User: The target is a YdhG-like domain-containing protein from the Terrabacteria group: METFEEFLETIENPDHREQTKKVLDWVSESYPELGQRIGWNQPMFTHHGTFILAFSTSKKHLAVSPEKAGIDYFADEIRKAGHDHSKMLVRFPWGKPVDYELLGKMIEFNIKDKAECTTFWRK

The starting binder is a nanobody: QLQLVESGGGLVQAGGSLRLSCTASGSPDSMGWFRQGPGKEREFVAVIRLSIDYTYYVDSVKGRFTISRDNAKNTLYLQMNSLKSEDTAVYYCAARLLSYGSLSYWGKGTRVTVSS

Here is the predicted structure of the unmutated complex.
């Protein structure tokens, strides 16, 4: 798997595919400074060779990861908004709005916090 | 709604300079410049992320273009130096608000023509 289009084609439910495409397009258009790659068969956004944000899908939700540090930094906001989350993921159930404000905050946090990062992942 | 008005486009000789301005009717979280050259798709030029005090430029303009903002005037600037014929385009100001679903807003554009 090499492209975001190939990833989208693996999503069987057409409504889930369309919503996921909207979110990926939104990140691309809103943060054109970010690079794009596939890692672990998932769409990833990068900056200066470092990981910023990734998406994955399940039958129940669209999931986003800003690394553990991004989850930790926004933990109170995530809970206050009522989003399901783990150590590494925030989950947006299909059929409910994606929290674009949170996505933007996570992206910008990582751009700033990883400005001096020289490795793909935080150490 | 956020409104954006660009100005400062015109005709300039290669090697010359222009300064573009974009006045916003509100307080966006990010502002930037895009351009569309003849027969080309719109491309990213530069952005300022105000909340994290961050700027970024596409490689083709690094060292020649400077993005800046006057917060008191709600005005974004693009100082364009050492202009090349390849810089000929309609330049669009863009802005984004994180609130309200992170909406993006665009100006009508200002035309820059670089003659050789």
């Amino acid at each position: 798997m090499e492209t975001f289009e190939e990833f989208l084609e693996t999503i069987e439910n057409p409504d889930h595919r369309e919503q996921t495409k909207k979110v990926l397009d939104w990140v691309s258009e809103s943060y054109p400074e970010l690079g794009q790659r596939i890692g672990w068969n998932q769409p990833m956004f990068t900056h200066h060779g470092t990981f910023i944000l990734a998406f994955s899908t399940s039958k129940k939700h669209l999931a986003v990861s800003p690394e553990k540090a991004g989850i930790d930094y926004f933990a109170d906001e995530i809970r206050k908004a009522g989003h399901d989350h783990s150590k590494m993921l925030v989950r947006f159930p299909w059929g409910k709005p994606v929290d674009y404000e949170l996505l933007g905050k996570m992206i910008e946090f990582n751009i700033k916090d990883k400005a001096e990062c020289t490795t793909f992942w935080r150490k | 709604q956020l409104q954006l008005v660009e100005s400062g486009g015109g005709l300039v000789q290669a090697g010359g300079s222009l300064r573009l301005s974009c006045t916003a009717s509100g307080s966006p979280d990010s502002m930037g410049w895009f351009r569309q050259g003849p027969g080309k798709e719109r491309e990213f030029v530069a952005v300022i992320r105000l909340s994290i005090d961050y700027t970024y430029y596409v490689d083709s303009v690094k060292g020649r273009f400077t993005i800046s903002r006057d917060n008191a005037k709600n005005t974004l600037y693009l100082q364009m130096n050492s202009l090349k014929s390849e810089d000929t385009a309609v330049y669009y100001c863009a802005a984004r608000l994180l609130s309200y679903g992170s909406l993006s807003y665009w100006g009508k554009g200002t035309r820059v023509t670089v003659s050789s």

Where do they meet?

Model: On a largely helical patch spanning target Trp26 to Glu33 and Tyr100 to Lys112, plus His47 and His48. Numbering is sequential along each chain, with no antibody scheme. All structures and outcomes here are computed, with no experiment behind them.

Binder Arg49 forms a salt bridge with target Glu33, while binder Ser51 and Arg96 engage target Glu108. Binder Ile52, Tyr54 and Tyr56 cover the area around target Ile111 and His47.

User: Would phenylalanine in place of binder Arg96 make binding weaker or stronger?

Model: Probably neither; the prediction is roughly equal, so the start remains the working design. Arginine's salt bridge to target Glu108 and hydrogen bond to Tyr31 give way to a ring resting against target Glu29, Ser30 and Pro32. New packing may offset the lost polar contacts.

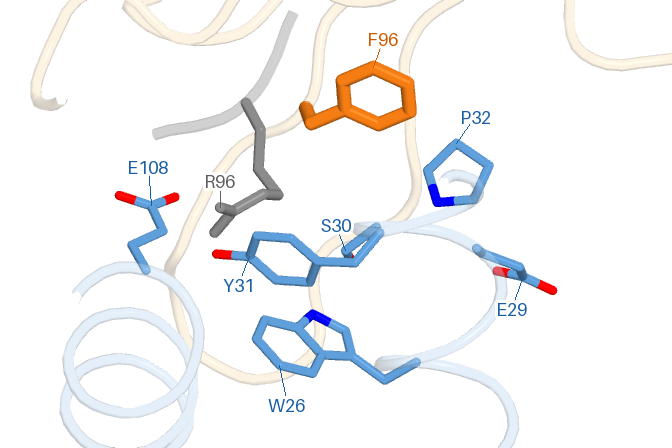
Phenylalanine in place of binder Arg96 near target Ser30, Tyr31 and Glu108, with the old side chain gray, the new one orange and target residues blue. Only one of the repeated predictions is pictured each time, with dashes for its possible hydrogen bonds; the text follows the consensus of the predictions, so the two can differ.

User: Is alanine in place of binder Gly101 predicted to bind more strongly?

Model: Yes, it is predicted to, and this becomes the working design. Glycine only grazes target Trp26 and Tyr100, whereas alanine makes a backbone hydrogen bond to the first and packs against the second. Its methyl group may steady the loop while filling a small space.

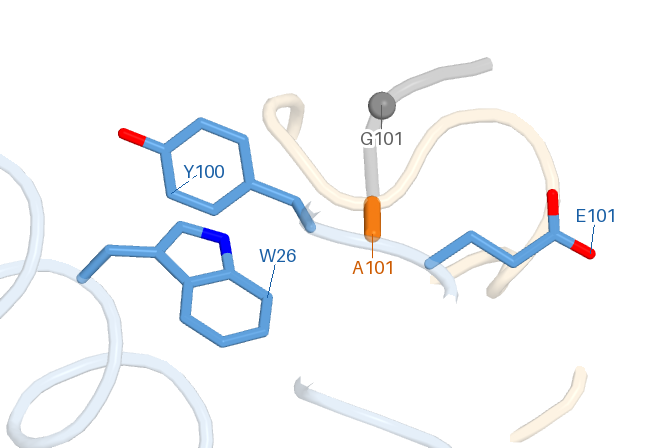
Alanine in place of binder Gly101, beside target Trp26 and Tyr100.

User: Is a candidate with valine in place of binder Tyr54 and leucine in place of Tyr56 worth pursuing?

Model: No, its predicted binding is far worse. Binder Tyr54 hydrogen-bonds to target His47 and lies against His47 and Ile111, while valine finds no lasting contact. Leucine keeps target Glu33 but loses His47. The rings' reach probably matters, though this pair cannot separate their roles.

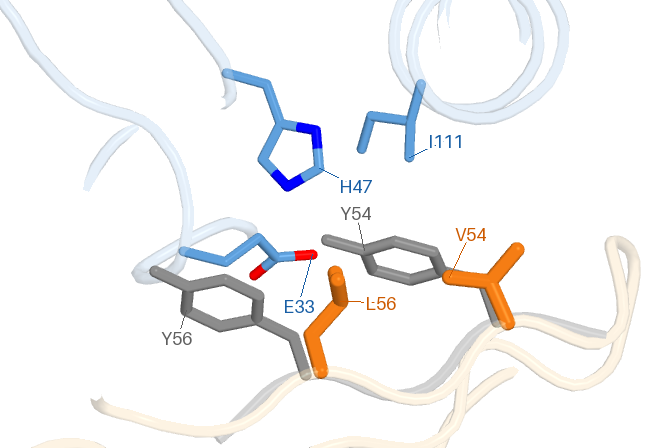
Valine and leucine in place of binder Tyr54 and Tyr56, with target Glu33, His47 and Ile111.

User: Would tyrosine in place of binder Arg96 be a gain or a loss?

Model: A predicted loss. In the working design, arginine both touches and hydrogen-bonds to target Ser30. Tyrosine keeps only the packing, apparently with nothing to make up for the bond.

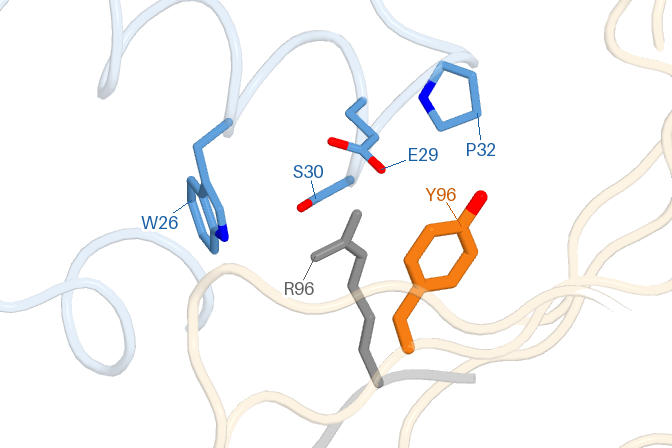
Tyrosine in place of binder Arg96, near target Glu29, Ser30 and Pro32.

User: Take threonine in place of binder Ser30, phenylalanine in place of both Leu98 and Ala101, and isoleucine in place of Ser102. Weaker or stronger?

Model: Weaker, the model suggests. The binder shifts, position 98 leaves target Gly104, and position 101 loses its backbone bond to target Trp26. The isoleucine gains packing against target Trp26 and Glu29, while the threonine stays out of contact. The enlarged loop may fit poorly, but no single mutation can be blamed.

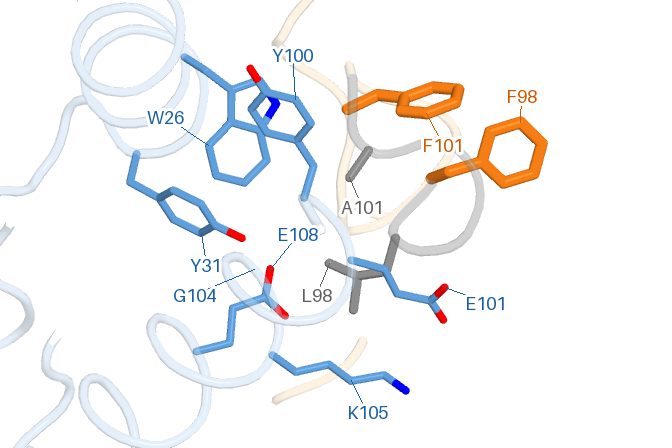
Phenylalanine in place of binder Ala101 and Leu98, with target Trp26, Tyr100 and Gly104.

User: Is binding predicted to improve with methionine in place of binder Arg49, glycine in place of Ile52, tyrosine in place of Arg96 and asparagine in place of Ser99?

Model: No, it is predicted to be far weaker. The candidate cannot be placed reliably, so its contacts are unknown. Plausible causes include removing the charge that pairs with target Glu33 and the side chain that covers target Glu108, Ile111 and Lys112.

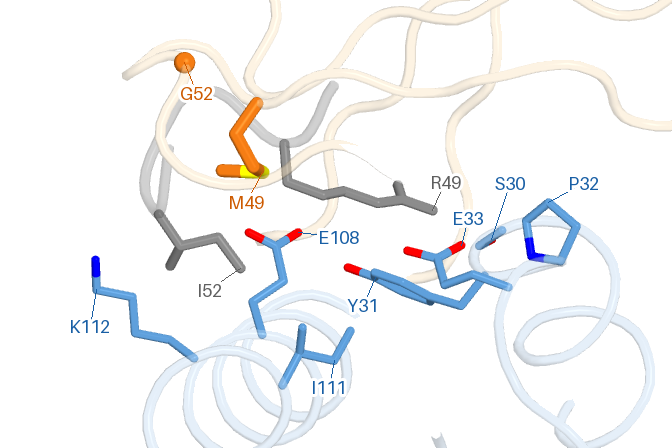
Methionine and glycine in place of binder Arg49 and Ile52, laid onto the earlier pose near target Glu33 and Ile111.

User: Is phenylalanine in place of binder Ala101 worth pursuing alone?

Model: No, computed binding is far worse. The backbone bond to target Trp26 and packing against target Tyr100 disappear, and binder Leu98 comes away from target Gly104. Since alanine beats both glycine and phenylalanine, this spot seems to have room for only a small side chain.

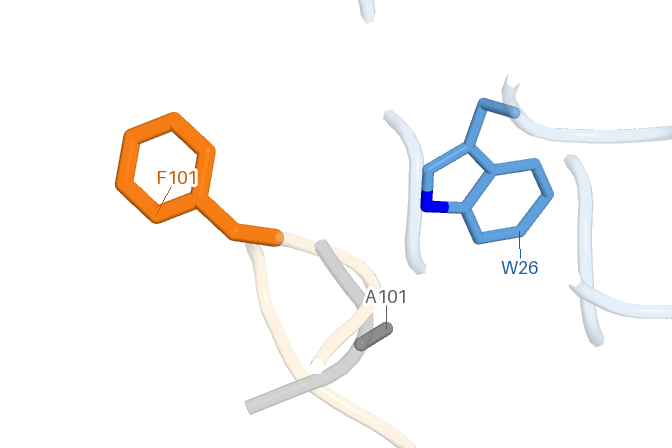
Phenylalanine in place of binder Ala101 beside target Trp26, with the old binder laid onto the new pose.

User: Would threonine in place of binder Ser51, with leucine in place of Arg96, be a gain or a loss?

Model: A predicted gain, and both enter the working design. Threonine preserves the hydrogen bond to target Glu108. Leucine gives up arginine's bond to target Ser30 but nestles against both Ser30 and Tyr31. Binder Tyr56 also reaches target His48, and binder Ala101 packs against target Trp26. Closer packing may explain the pair's success.

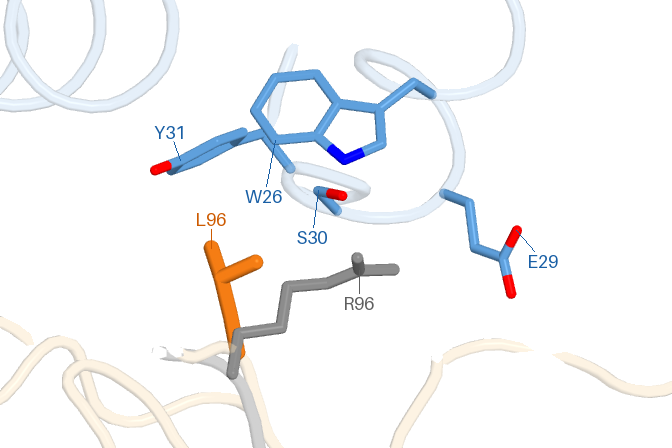
Leucine in place of binder Arg96, near target Ser30 and Tyr31.

User: What about threonine in place of binder Ser30, tyrosine in place of Arg49, valine in place of Tyr54 and arginine in place of Ser102: weaker or stronger?

Model: Far weaker, by prediction. No dependable binding arrangement emerges. Binder Ser30 and Ser102 only skim the target, so suspicion falls on losing the salt bridge to target Glu33 and the ring against target His47 and Ile111.

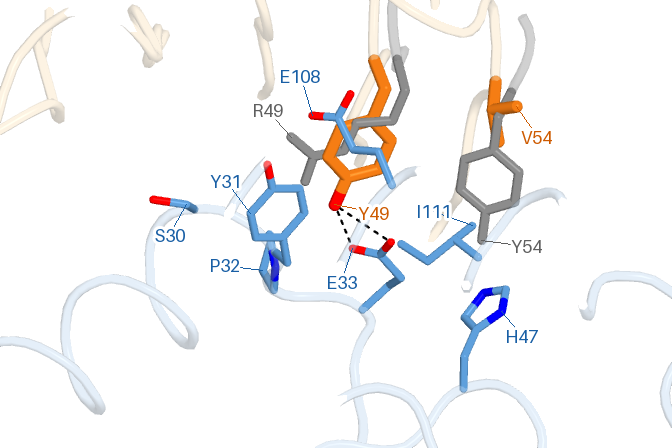
Tyrosine and valine in place of binder Arg49 and Tyr54, with target Glu33, His47 and Ile111.

User: Is glycine in place of binder Thr51 predicted to bind more strongly?

Model: No, it is expected to bind more weakly. The hydrogen bond to target Glu108 goes. Despite some new contacts elsewhere, binder Leu96 slips off target Ser30 and Tyr31, and binder Ala101 loses its bond to target Trp26. Glycine's flexibility may unsettle the wider interface.

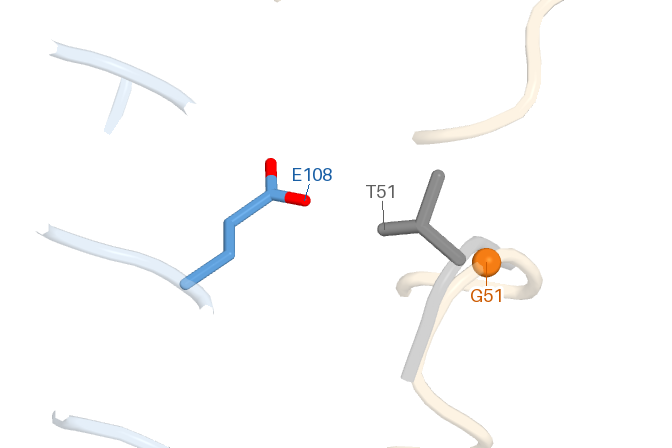
Glycine in place of binder Thr51, beside target Glu108.

User: Is it worth pursuing isoleucine in place of binder Thr55, tyrosine in place of Leu96, arginine in place of Ser102 and tryptophan in place of Leu103?

Model: Yes, modelled binding is better, and all four join the working design. Where binder Leu103 has no stable contact, tryptophan hydrogen-bonds to the target backbone at Glu29 and Ser30. Binder Tyr96 keeps leucine's packing and adds a bond to target Ser30, and binder Tyr54 gains one to target His48. Binder Ile55 and Arg102 make little or no contact.

The added hydrogen bonds may drive the gain, but credit belongs to the group. Tyrosine alone in place of binder Arg96 is unfavorable, so its value may depend on its neighbors.

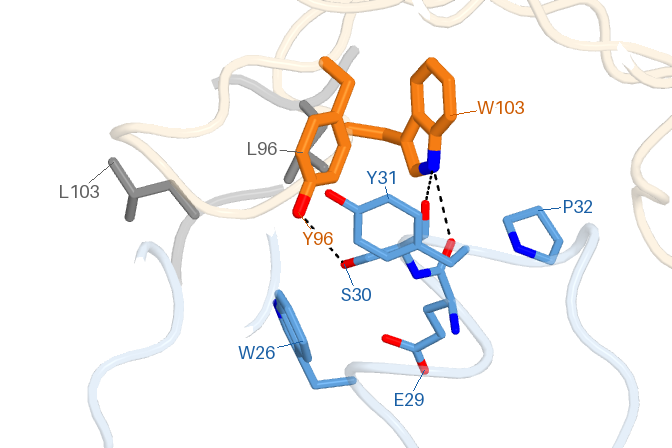
Tyrosine and tryptophan in place of binder Leu96 and Leu103, with target Glu29, Ser30 and Tyr31.

User: Would leucine in place of binder Tyr56 be a gain or a loss?

Model: A loss in predicted binding. Leucine touches the same target residues, Glu33, His47 and His48, but binder Tyr54 loses its bond to target His48. A flat ring may suit the histidines better or support the neighboring tyrosine.

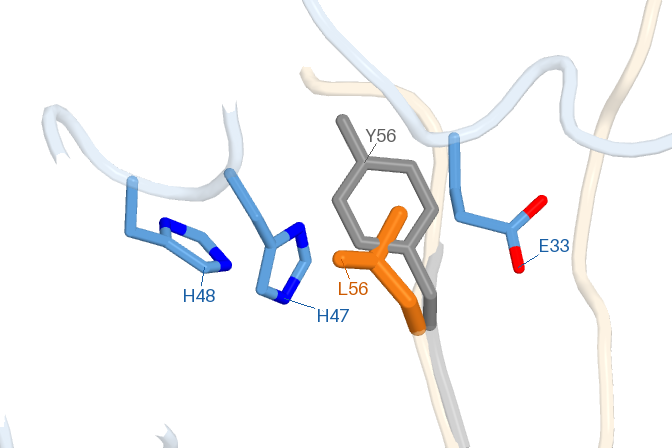
Leucine in place of binder Tyr56, with target Glu33, His47 and His48.

User: Would lysine in place of binder Thr51 make binding weaker or stronger?

Model: Probably neither; the two are computed as roughly equal, and threonine stays. Lysine merely brushes target Glu108, forming no salt bridge despite the opposite charge. Threonine's hydrogen bond therefore seems dispensable, and its loss alone is unlikely to explain the glycine result.

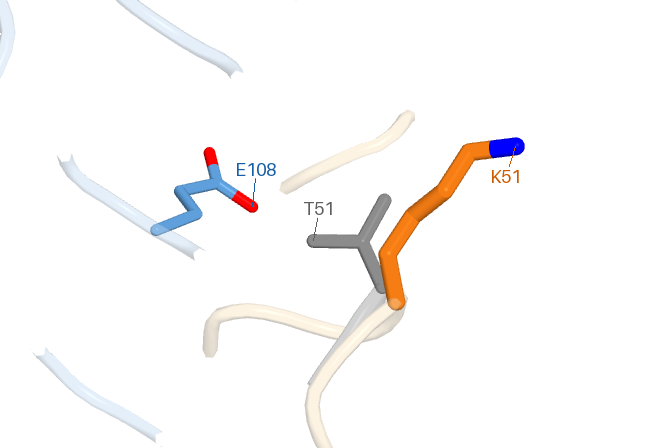
Lysine in place of binder Thr51, beside target Glu108.

User: Is stronger binding predicted with tyrosine in place of binder Ser30, lysine in place of Arg49, leucine in place of Ile52 and threonine in place of Tyr96?

Model: No, far weaker binding is predicted. The binder moves, and lysine pairs with target Glu108 instead of Glu33. Leucine retains only target Lys112, and threonine loses target Ser30 and Tyr31. The new tyrosine bonds to target Glu108, but binder Thr51 no longer does. Even similar side chains may fail to preserve the geometry when changed together.

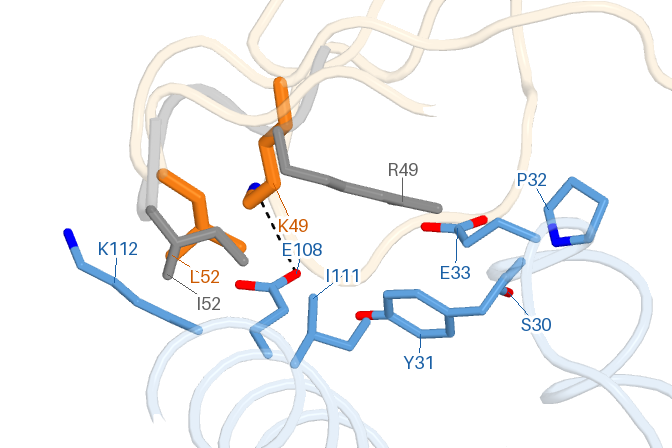
Lysine and leucine in place of binder Arg49 and Ile52, with target Glu33, Glu108 and Lys112.

User: Is a candidate worth pursuing with tyrosine in place of binder Ser30, methionine in place of both Ile52 and Tyr96, and arginine in place of Trp103?

Model: No, it is expected to bind far worse. Methionine keeps isoleucine's partners and the new tyrosine meets target Pro32, but the binder repositions. Its residues 96 and 103 lose their hydrogen bonds around target Ser30, and bonds to target Glu108 and His48 also vanish. Packing apparently cannot replace that network.

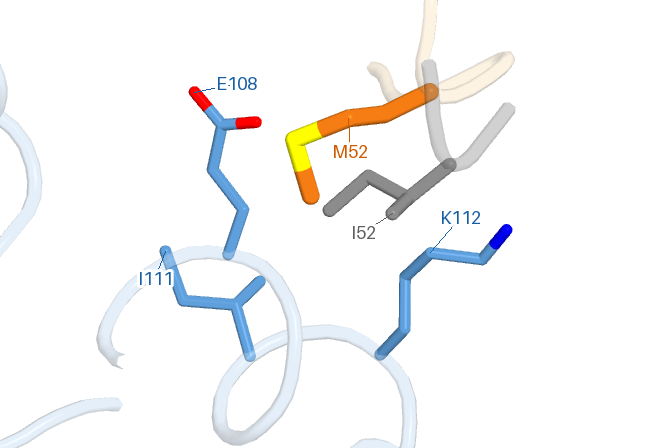
Methionine in place of binder Ile52, with target Glu108, Ile111 and Lys112.

User: Would leucine in place of binder Arg102 be a gain or a loss?

Model: Neither, by prediction, so arginine stays. Both side chains only graze target Ser30, which may be why the charge matters so little.

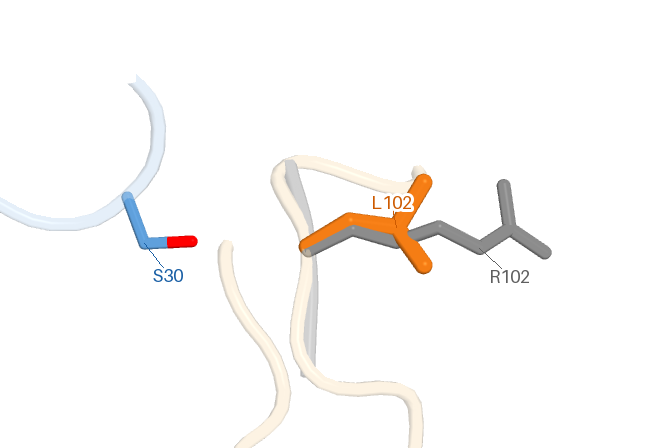
Leucine in place of binder Arg102, near target Ser30.

User: With tyrosine in place of binder Arg49 and asparagine in place of Ser99, is binding weaker or stronger?

Model: Much weaker in the model. Tyrosine offers target Glu33 a hydrogen bond instead of a salt bridge and drops the bond to the backbone of target Ser30. New contacts form elsewhere, but binder Ile52 leaves target Ile111, and binder Tyr54 stops packing against target His47. Binder position 99 remains marginal, so losing arginine is the likelier cause.

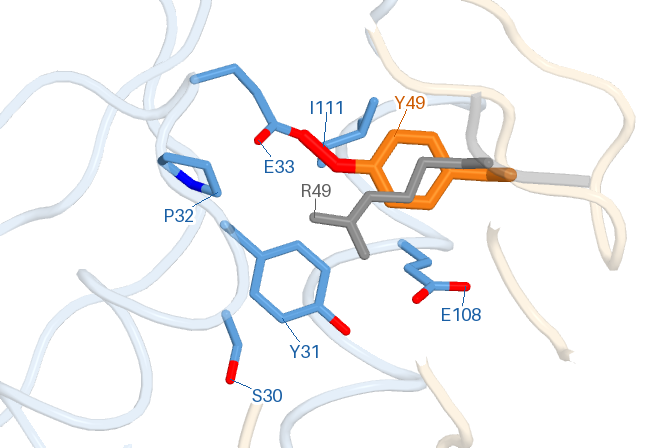
Tyrosine in place of binder Arg49, with target Ser30, Tyr31 and Glu33.

User: Is stronger binding predicted with alanine in place of both binder Pro28 and Ser104, phenylalanine in place of Leu50 and glutamate in place of Tyr100?

Model: No, predicted binding is comparable, and the working design stands. None of these positions holds a lasting target contact before or after. Binder Tyr54 loses its bond to target His48, suggesting that this bond alone counts for little.

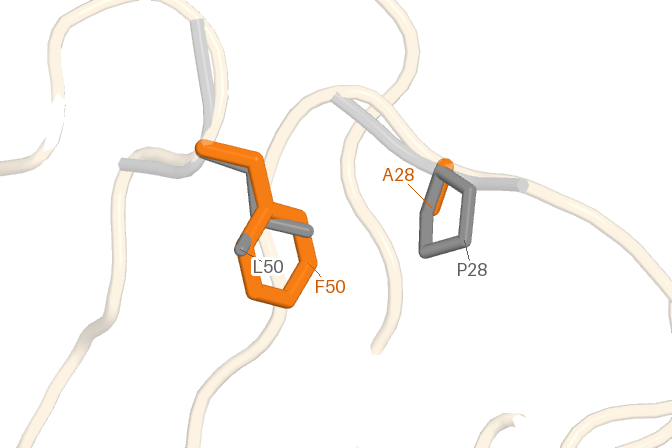
Alanine and phenylalanine in place of binder Pro28 and Leu50, with no target residue close enough to draw.

User: Which design is best overall?

Model: The one carrying binder Thr51, Ile55, Tyr96, Ala101, Arg102 and Trp103. It has a confidently modelled interface and is predicted to bind far better than the start: QLQLVESGGGLVQAGGSLRLSCTASGSPDSMGWFRQGPGKEREFVAVIRLTIDYIYYVDSVKGRFTISRDNAKNTLYLQMNSLKSEDTAVYYCAAYLLSYARWSYWGKGTRVTVSS

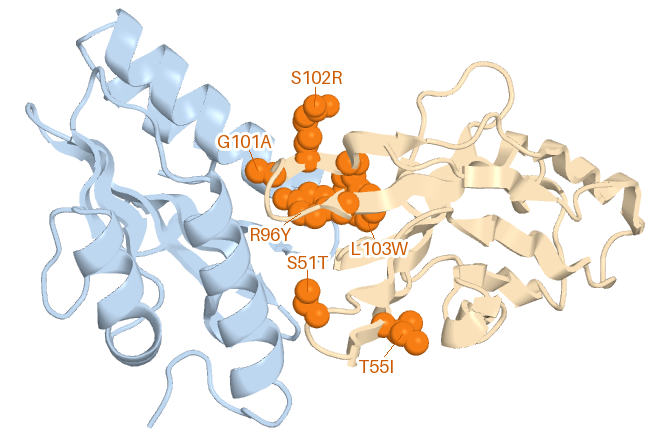
The whole final complex, with the target pale blue, the binder pale orange and side chains that differ from the start as orange spheres.

User: What does this target want from a binder?

Model: The predictions favor arginine at binder position 49 to pair with target Glu33, isoleucine at 52 against the helix around target Ile111, and tyrosines at 54 and 56 beside target His47 and His48. They favor a small alanine at binder position 101 against target Trp26 and Tyr100. In combination, binder Tyr96 and Trp103 supply rings that hydrogen-bond around target Ser30.

Binder position 51 accepts threonine or lysine, and 102 accepts arginine or leucine. The predictions argue against glycine at 51, a bulky ring at 101, shortening the tyrosine pair, and combinations that remove binder Arg49.